A tyrosine, with its broad aromatic ring, stands out at this site on Alba, a DNA/RNA-binding protein from Candidatus Bathyarchaeota. It sits on a target helix, near the edge of a β-sheet, and a 94-residue minibinder is modelled against helix and sheet together.

Target sequence: MGVKPIMNYVVACLTLFNSGSETVLIRARGKHINKAVDLVELLRRVFLKDAVVRDVRVGTDTLRRDDGRDAQVSIIEIILTPG

Starting binder: DPNRKVLGFTLEEVKRMVEKIAKKKGLKEAGSVLLQYIVFLLISDEEGAEEMARELLKVLKGYEKPVEITAFLDMSPKEMRRYMRERFEELLNN

Computed backbone of the complex, before any changes:
């Protein structure tokens, strides 16, 4: 989750599902990984009680830093369906 | 304001680009990029983003939507603008 309040992401996910999307892939890197889990749990507990975590994928991305060095960062992808 | 740019584009610019992409690559590809732009609008706090998203959701009904859409939780508004500029340019030019 970036610098935006978690509710912006909740609204986005709800809008996607209400528009007919069957699957939302929630993707976050590094320090944002905890917030991705928080978002998924908030959605499932409060807003989309029938939602199913279809899959969880983990990985590593390479980011170019401002000093020219490459840094490895952990990635999570959580695949959520409305139920 | 019809001339307001949100995440780098006006409402009319997005509608025109998506129409061109639909003609070149089909309704699914056009719907996919439009939906990604809408997601970024909903996530952002930029002035006019919510209203533009509501209008574009109406436009989206004329397109095929992807089965899966990605919500990027780690992008700033600047990164979102760059992503969308690159996506539209790639689809319009290839």

All structures and binding effects here come from computation, and none has been measured. At the start, the binder's strand pairs with the target strand running from Thr23 to Arg29, while its second helix lies against the target helix carrying Tyr9 and Leu16. Each trial mutates the incumbent, the best design so far, and is judged against it.

## Trial 1: L73A

Q: Binder Leu73, in the loop after the strand, touches target Met1, Tyr9, Ile26, Lys35, Ala36 and Leu39, and its backbone pairs with Arg27. What happens when it becomes alanine?

A: Predicted binding is weaker, and the mutation is dropped. The binder can no longer be placed with confidence, which suggests that the starting design relies on leucine's hydrophobic bulk as an anchor.

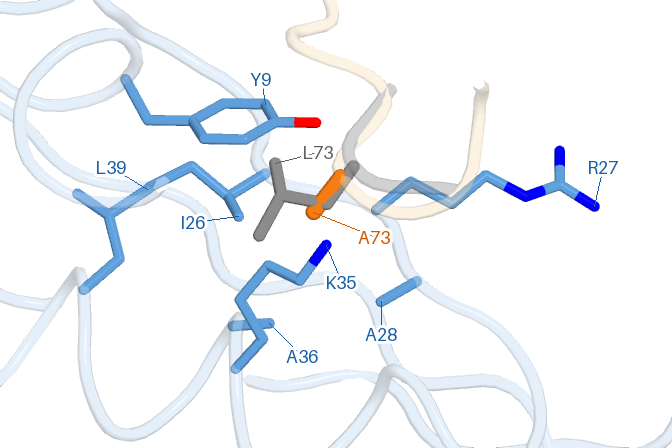
L73A, with the old side chain in gray, the new one in orange and target residues, including Tyr9, Ile26 and Leu39, in blue. In every panel, a dashed line is a polar contact in that particular model; the text counts only contacts that most of the models share.

## Trial 2: D74I

Q: Binder Asp74, in the same loop, lies against target Arg29 and His32 and forms a salt bridge with the arginine. What does hydrophobic isoleucine do here?

A: It is predicted to be harmless, with no gain, so the incumbent stays. The binder shifts: Ile74 meets target Tyr9, Ala28, His32 and Lys35 and pairs its backbone with Arg27, while pairing with Thr23 is lost. New packing may offset the missing polar bonds.

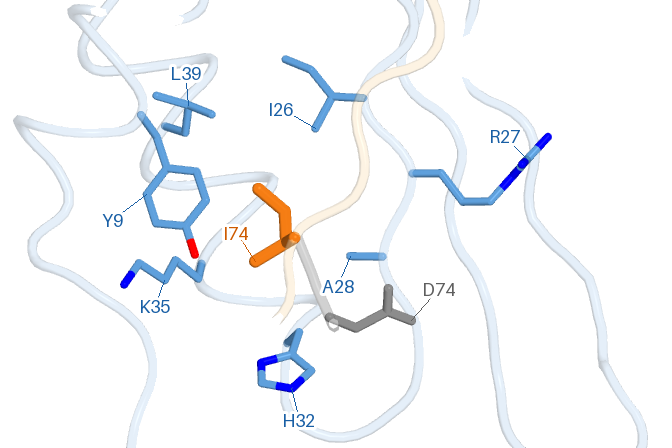
D74I with target Tyr9, Arg27, Ala28, His32 and Lys35.

## Trial 3: I69L

Q: On the binder's strand, Ile69 rests on target Leu16 and makes backbone hydrogen bonds with Thr23 and Leu25. How does its isomer leucine compare?

A: The mutant is a poorer predicted binder and is set aside. No reliable placement emerges, so there are no contacts to explain why. Leucine's different shape and lower preference for strands may unsettle the pairing in this design.

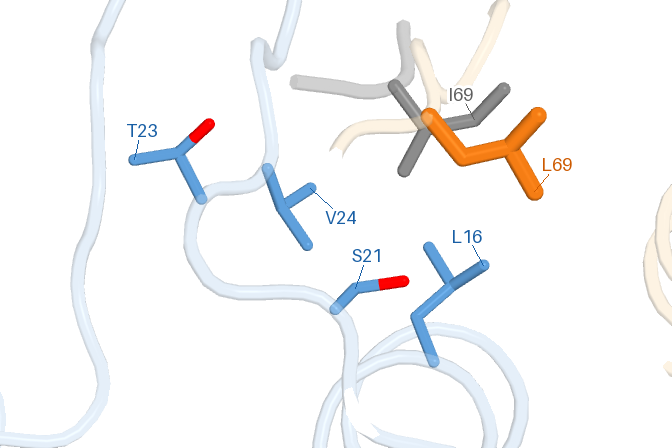
I69L with target Leu16, Thr23 and Val24.

## Trial 4: I43W

Q: Ile43, on the binder's second helix, touches target Tyr9, and its backbone hydrogen-bonds to Asn8. What follows from putting tryptophan here?

A: The mutation is expected to hurt, and isoleucine stays. Trp43 contacts target Tyr9 and Ala12, but the bond to Asn8 disappears, as does the one from binder Asp45. The bulky ring probably pushes these polar groups out of alignment.

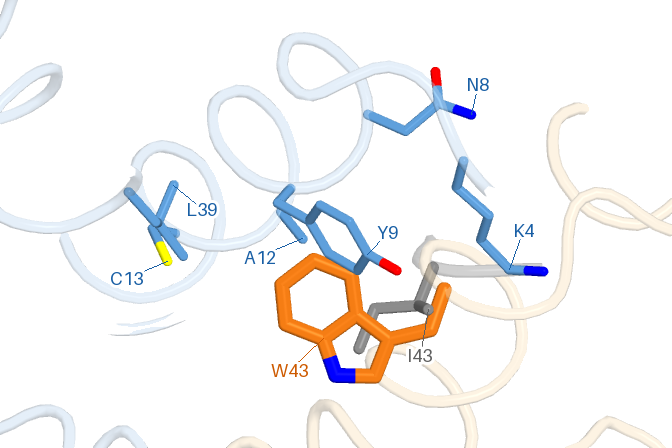
I43W with target Asn8, Tyr9 and Ala12.

## Trial 5: A71V

Q: Binder Ala71 pairs its backbone with target Leu25 and Arg27, strand to strand. What does valine change?

A: Predicted binding is far stronger, and this design becomes the incumbent. Val71 keeps the pairing and adds side-chain contact with target Val24, while binder Val67 gains a hydrogen bond from its backbone to target Thr23. Valine's β-branched side chain suits strands and probably fills space that alanine leaves empty.

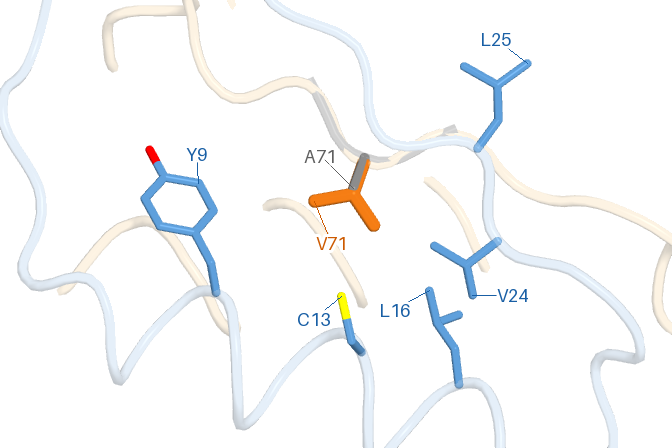
A71V with target Tyr9, Cys13, Leu16 and Val24.

## Trial 6: D74N/S76R

Q: Binder Asp74 now touches target Ala28, Arg29 and His32, holding Arg29 by a salt bridge and a hydrogen bond to its backbone. Ser76, in the same binder loop, grazes target Met1 and Gly2. What if they become asparagine and arginine?

A: The double mutant is predicted to bind worse and is not kept. Asn74 still touches target Arg29 and His32 but loses its polar bonds, and Arg76 finds no lasting partner. Binder Ile69 and Leu73 also lose contacts. Removing negative charge near Arg29 is a plausible cause, though neither mutation is tested alone.

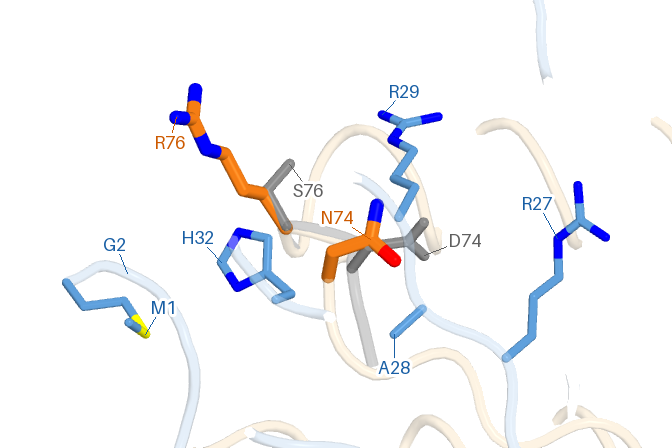
D74N/S76R with target Met1, Gly2, Arg29 and His32.

## Trial 7: M75Y

Q: Met75, in the binder's loop, only brushes target Gly2. How does tyrosine fare?

A: Predicted binding is about the same, so methionine remains. Tyr75 merely skims target Gly2 and Arg29. Binder Glu79 gains a salt bridge to Arg29, but hydrogen bonds from binder Ile69 and Asp74 to the target backbone are lost, and these changes may cancel.

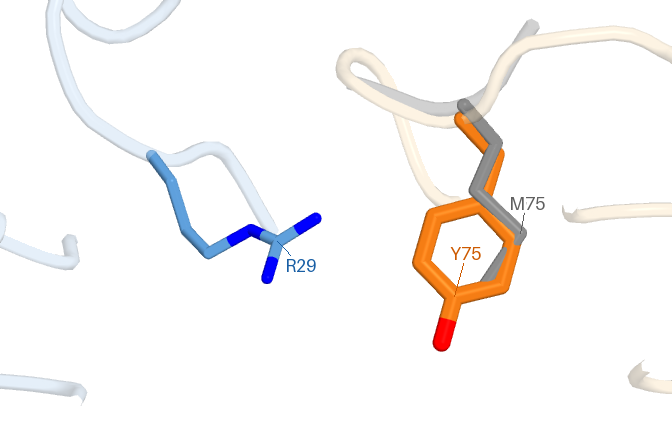
M75Y with target Arg29.

## Trial 8: I69M

Q: Binder Ile69 still lies on target Leu16 and pairs with Thr23 and Leu25. What does unbranched methionine do in this strand position?

A: It is expected to help, and joins A71V in the incumbent. Met69 keeps the same partners. The backbone of binder Pro66 gains a hydrogen bond to target Ser21, while Val67 loses its recently gained bond to Thr23. A flexible side chain may settle more comfortably against Leu16. Leucine's trial lacks Val71, so the two replacements are not directly comparable.

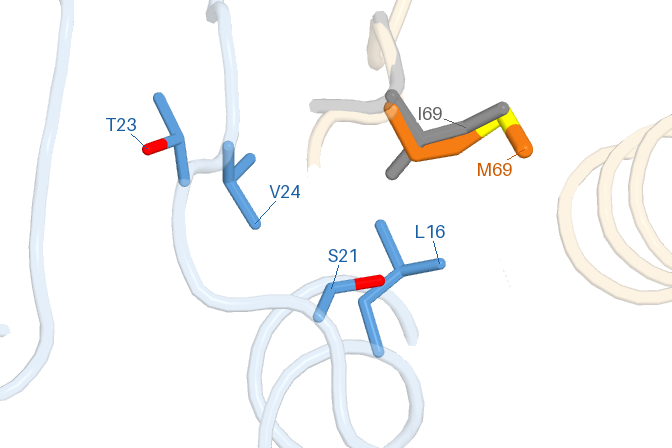
I69M with target Leu16, Ser21, Thr23 and Val24.

## Trial 9: S76D

Q: In this incumbent, binder loop residue Ser76 has no consistent contact with the target. Does a negative charge here matter?

A: The mutation is predicted to be neutral and is left behind. Asp76 only grazes target Gly2, so its charge probably has little to act on.

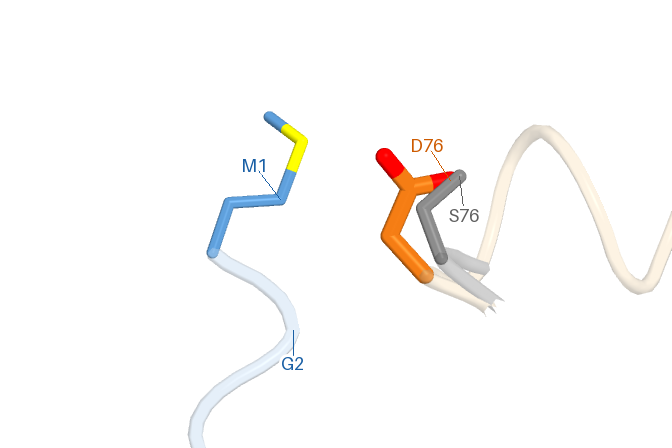
S76D with target Met1 and Gly2.

## Trial 10: V67K/L73A

Q: Binder Val67, just before the strand, touches target Glu22 and pairs its backbone with Glu22 and Thr23. Binder Leu73 nestles among target Tyr9, Ile26, Lys35, Ala36 and Leu39, its backbone bonded to Arg27 and Lys35. What comes of lysine at 67 with alanine at 73?

A: This design is predicted to bind better, and both mutations carry forward. Lys67 keeps valine's contacts and adds a salt bridge to target Glu22. Ala73 retains the backbone bonds but gives up leucine's packing, and binder Glu68 and Thr70 lose packing too.

The salt bridge may supply the gain, but V67K is not tested alone. Unlike in trial 1, alanine is accommodated, perhaps because Lys67, Met69 and Val71 now secure the strand. A mutation's effect can depend on the design around it.

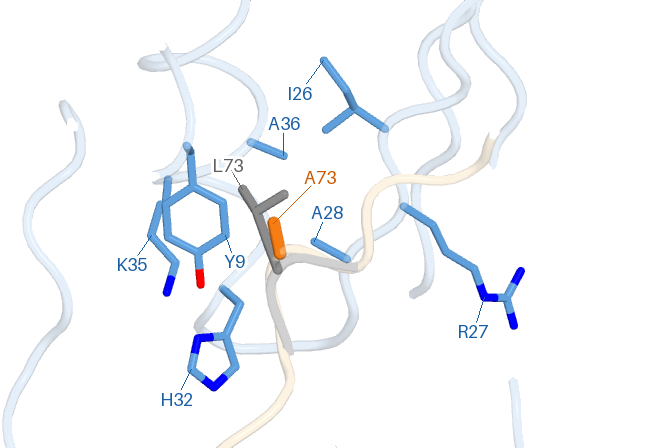
L73A with target Tyr9, Ile26, Arg27 and Lys35.

## Trial 11: P77R

Q: Pro77, in the binder's fourth helix, leans on target Lys4. What is the effect of arginine?

A: Predicted binding hardly moves, and the incumbent stands. Arg77 makes only glancing contact with Lys4, which suggests that proline's packing there contributes little.

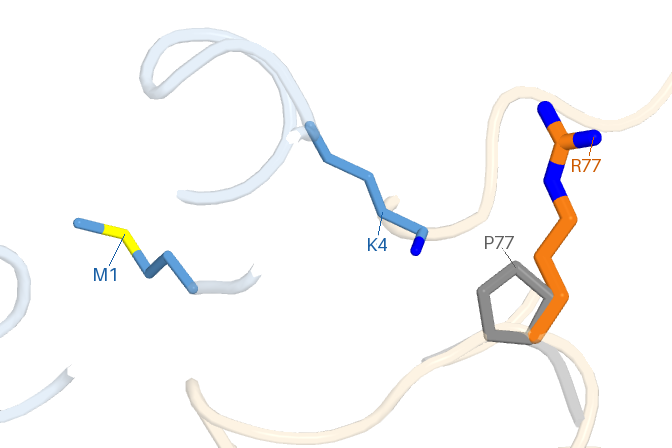
P77R with target Met1 and Lys4.

## Trial 12: L27K

Q: Leu27, on the binder's second helix, has no regular partner on the target. What if it becomes lysine?

A: The swap is expected neither to help nor to hurt, and is not adopted. Lys27 also stays clear of the target, which likely explains the result. Elsewhere, binder Glu68 regains contact with target Thr23.

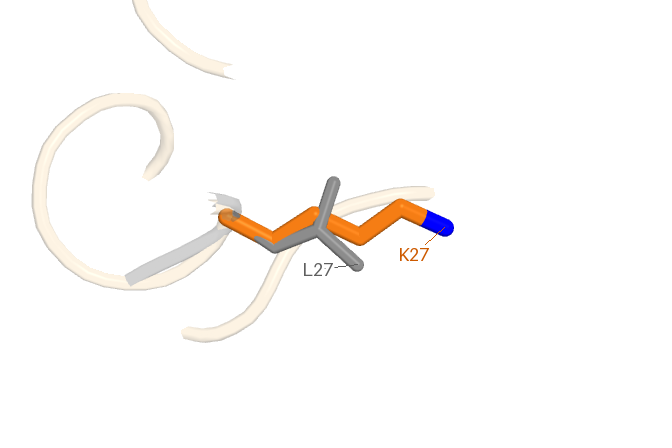
L27K, with no target residue near enough to draw.

## Trial 13: L35H

Q: Further along that helix, binder Leu35 sits against target Leu16. How does histidine compare?

A: Histidine is predicted to be harmful, so leucine stays. His35 still touches Leu16, and binder Glu68 even gains a hydrogen bond to target Thr23, so lost contacts do not explain the result. A polar ring is probably a poorer match for this hydrophobic surface.

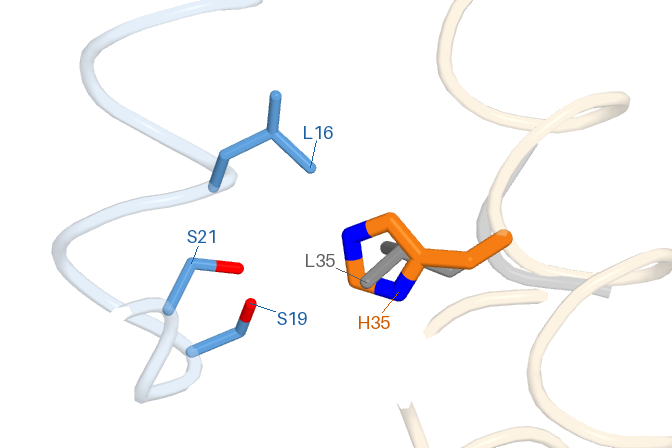
L35H with target Leu16, Ser19 and Ser21.

## Trial 14: E68Q

Q: Glu68, on the binder's strand, scarcely reaches target Thr23. What does uncharged glutamine do?

A: The mutant is predicted to bind about as well, and glutamate remains. Gln68 rests against Thr23 and hydrogen-bonds to it. Such a bond may be worth little if it simply replaces one with water.

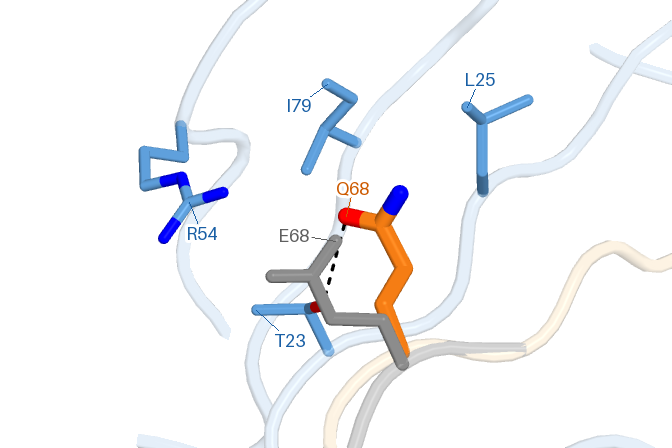
E68Q with target Thr23, Leu25, Arg54 and Ile79.

## Trial 15: A73D

Q: Binder Ala73 holds target Arg27 and Lys35 through its backbone. What happens with aspartate in this loop position?

A: Predicted binding is far weaker, and alanine is kept. Asp73 still pairs with target Arg27, touches Tyr9 and hydrogen-bonds to the backbone of Ala36, but the bond to Lys35 is gone. The likely cost is stripping water from a charged group in a largely hydrophobic pocket.

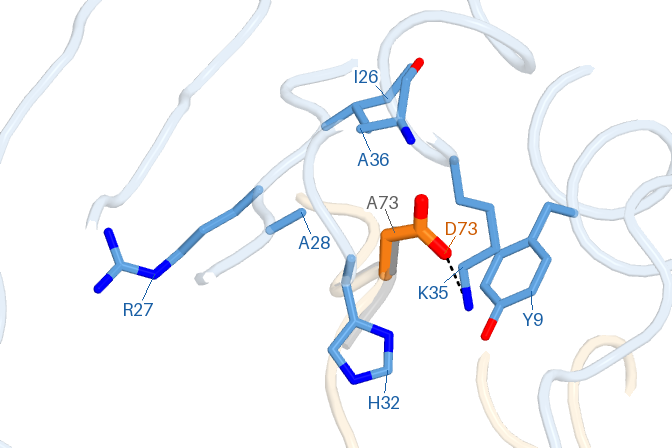
A73D with target Tyr9, Ile26, Lys35 and Ala36.

## Trial 16: D74T

Q: Binder loop residue Asp74 touches target Ala28, Arg29 and His32, and bonds to the charged group and backbone of Arg29. How does threonine fare?

A: It makes a poorer predicted binder, so aspartate stays. Thr74 keeps the same neighbours but loses the salt bridge and hydrogen bond. Isoleucine in trial 2 also gives up the salt bridge, yet finds new packing in a shifted position; threonine appears to gain too little in return.

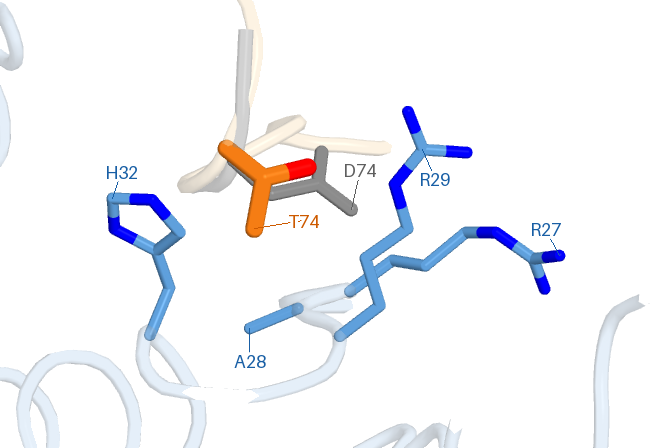
D74T with target Ala28, Arg29 and His32.

## What this target wants

The best design carries V67K/I69M/A71V/L73A. It is predicted to bind far better than the start, with a confidently modelled interface.

Final binder: DPNRKVLGFTLEEVKRMVEKIAKKKGLKEAGSVLLQYIVFLLISDEEGAEEMARELLKVLKGYEKPKEMTVFADMSPKEMRRYMRERFEELLNN

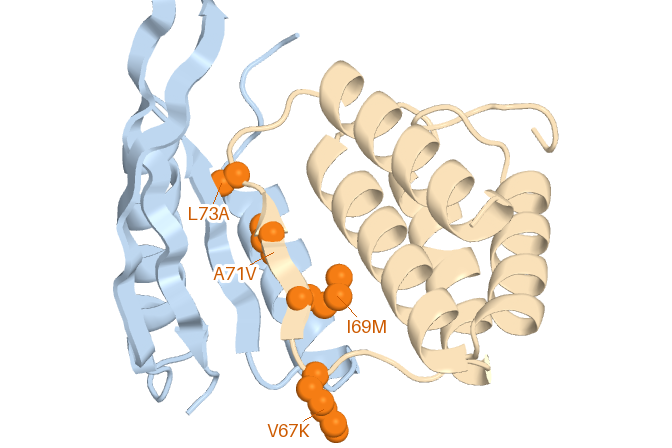
The final complex, with the target in pale blue, the binder in pale orange and side chains that differ from the start as orange spheres.

The predictions favor a binder whose backbone pairs along the target from Glu22 to Arg27, supported by hydrophobic side chains. Valine at binder position 71, against target Val24, gives the clearest gain, and methionine suits position 69 beside target Leu16. On the binder's second helix, Leu35, Val39, Leu42 and Ile43 cover the target helix with aliphatic side chains.

They also favor complementary charges at the ends of the strand: aspartate at 74 for target Arg29 and, less certainly, lysine at 67 for target Glu22. Position 73 suits a nonpolar residue, with alanine accommodated only alongside the other retained mutations. The single mutations tried at binder positions 27, 68, 75, 76 and 77 make little predicted difference.

The predictions disfavor aspartate in the pocket at 73, histidine at 35, tryptophan's bulk at 43, leucine at 69 in the starting design, and giving up the bonds to target Arg29 without enough new packing in exchange.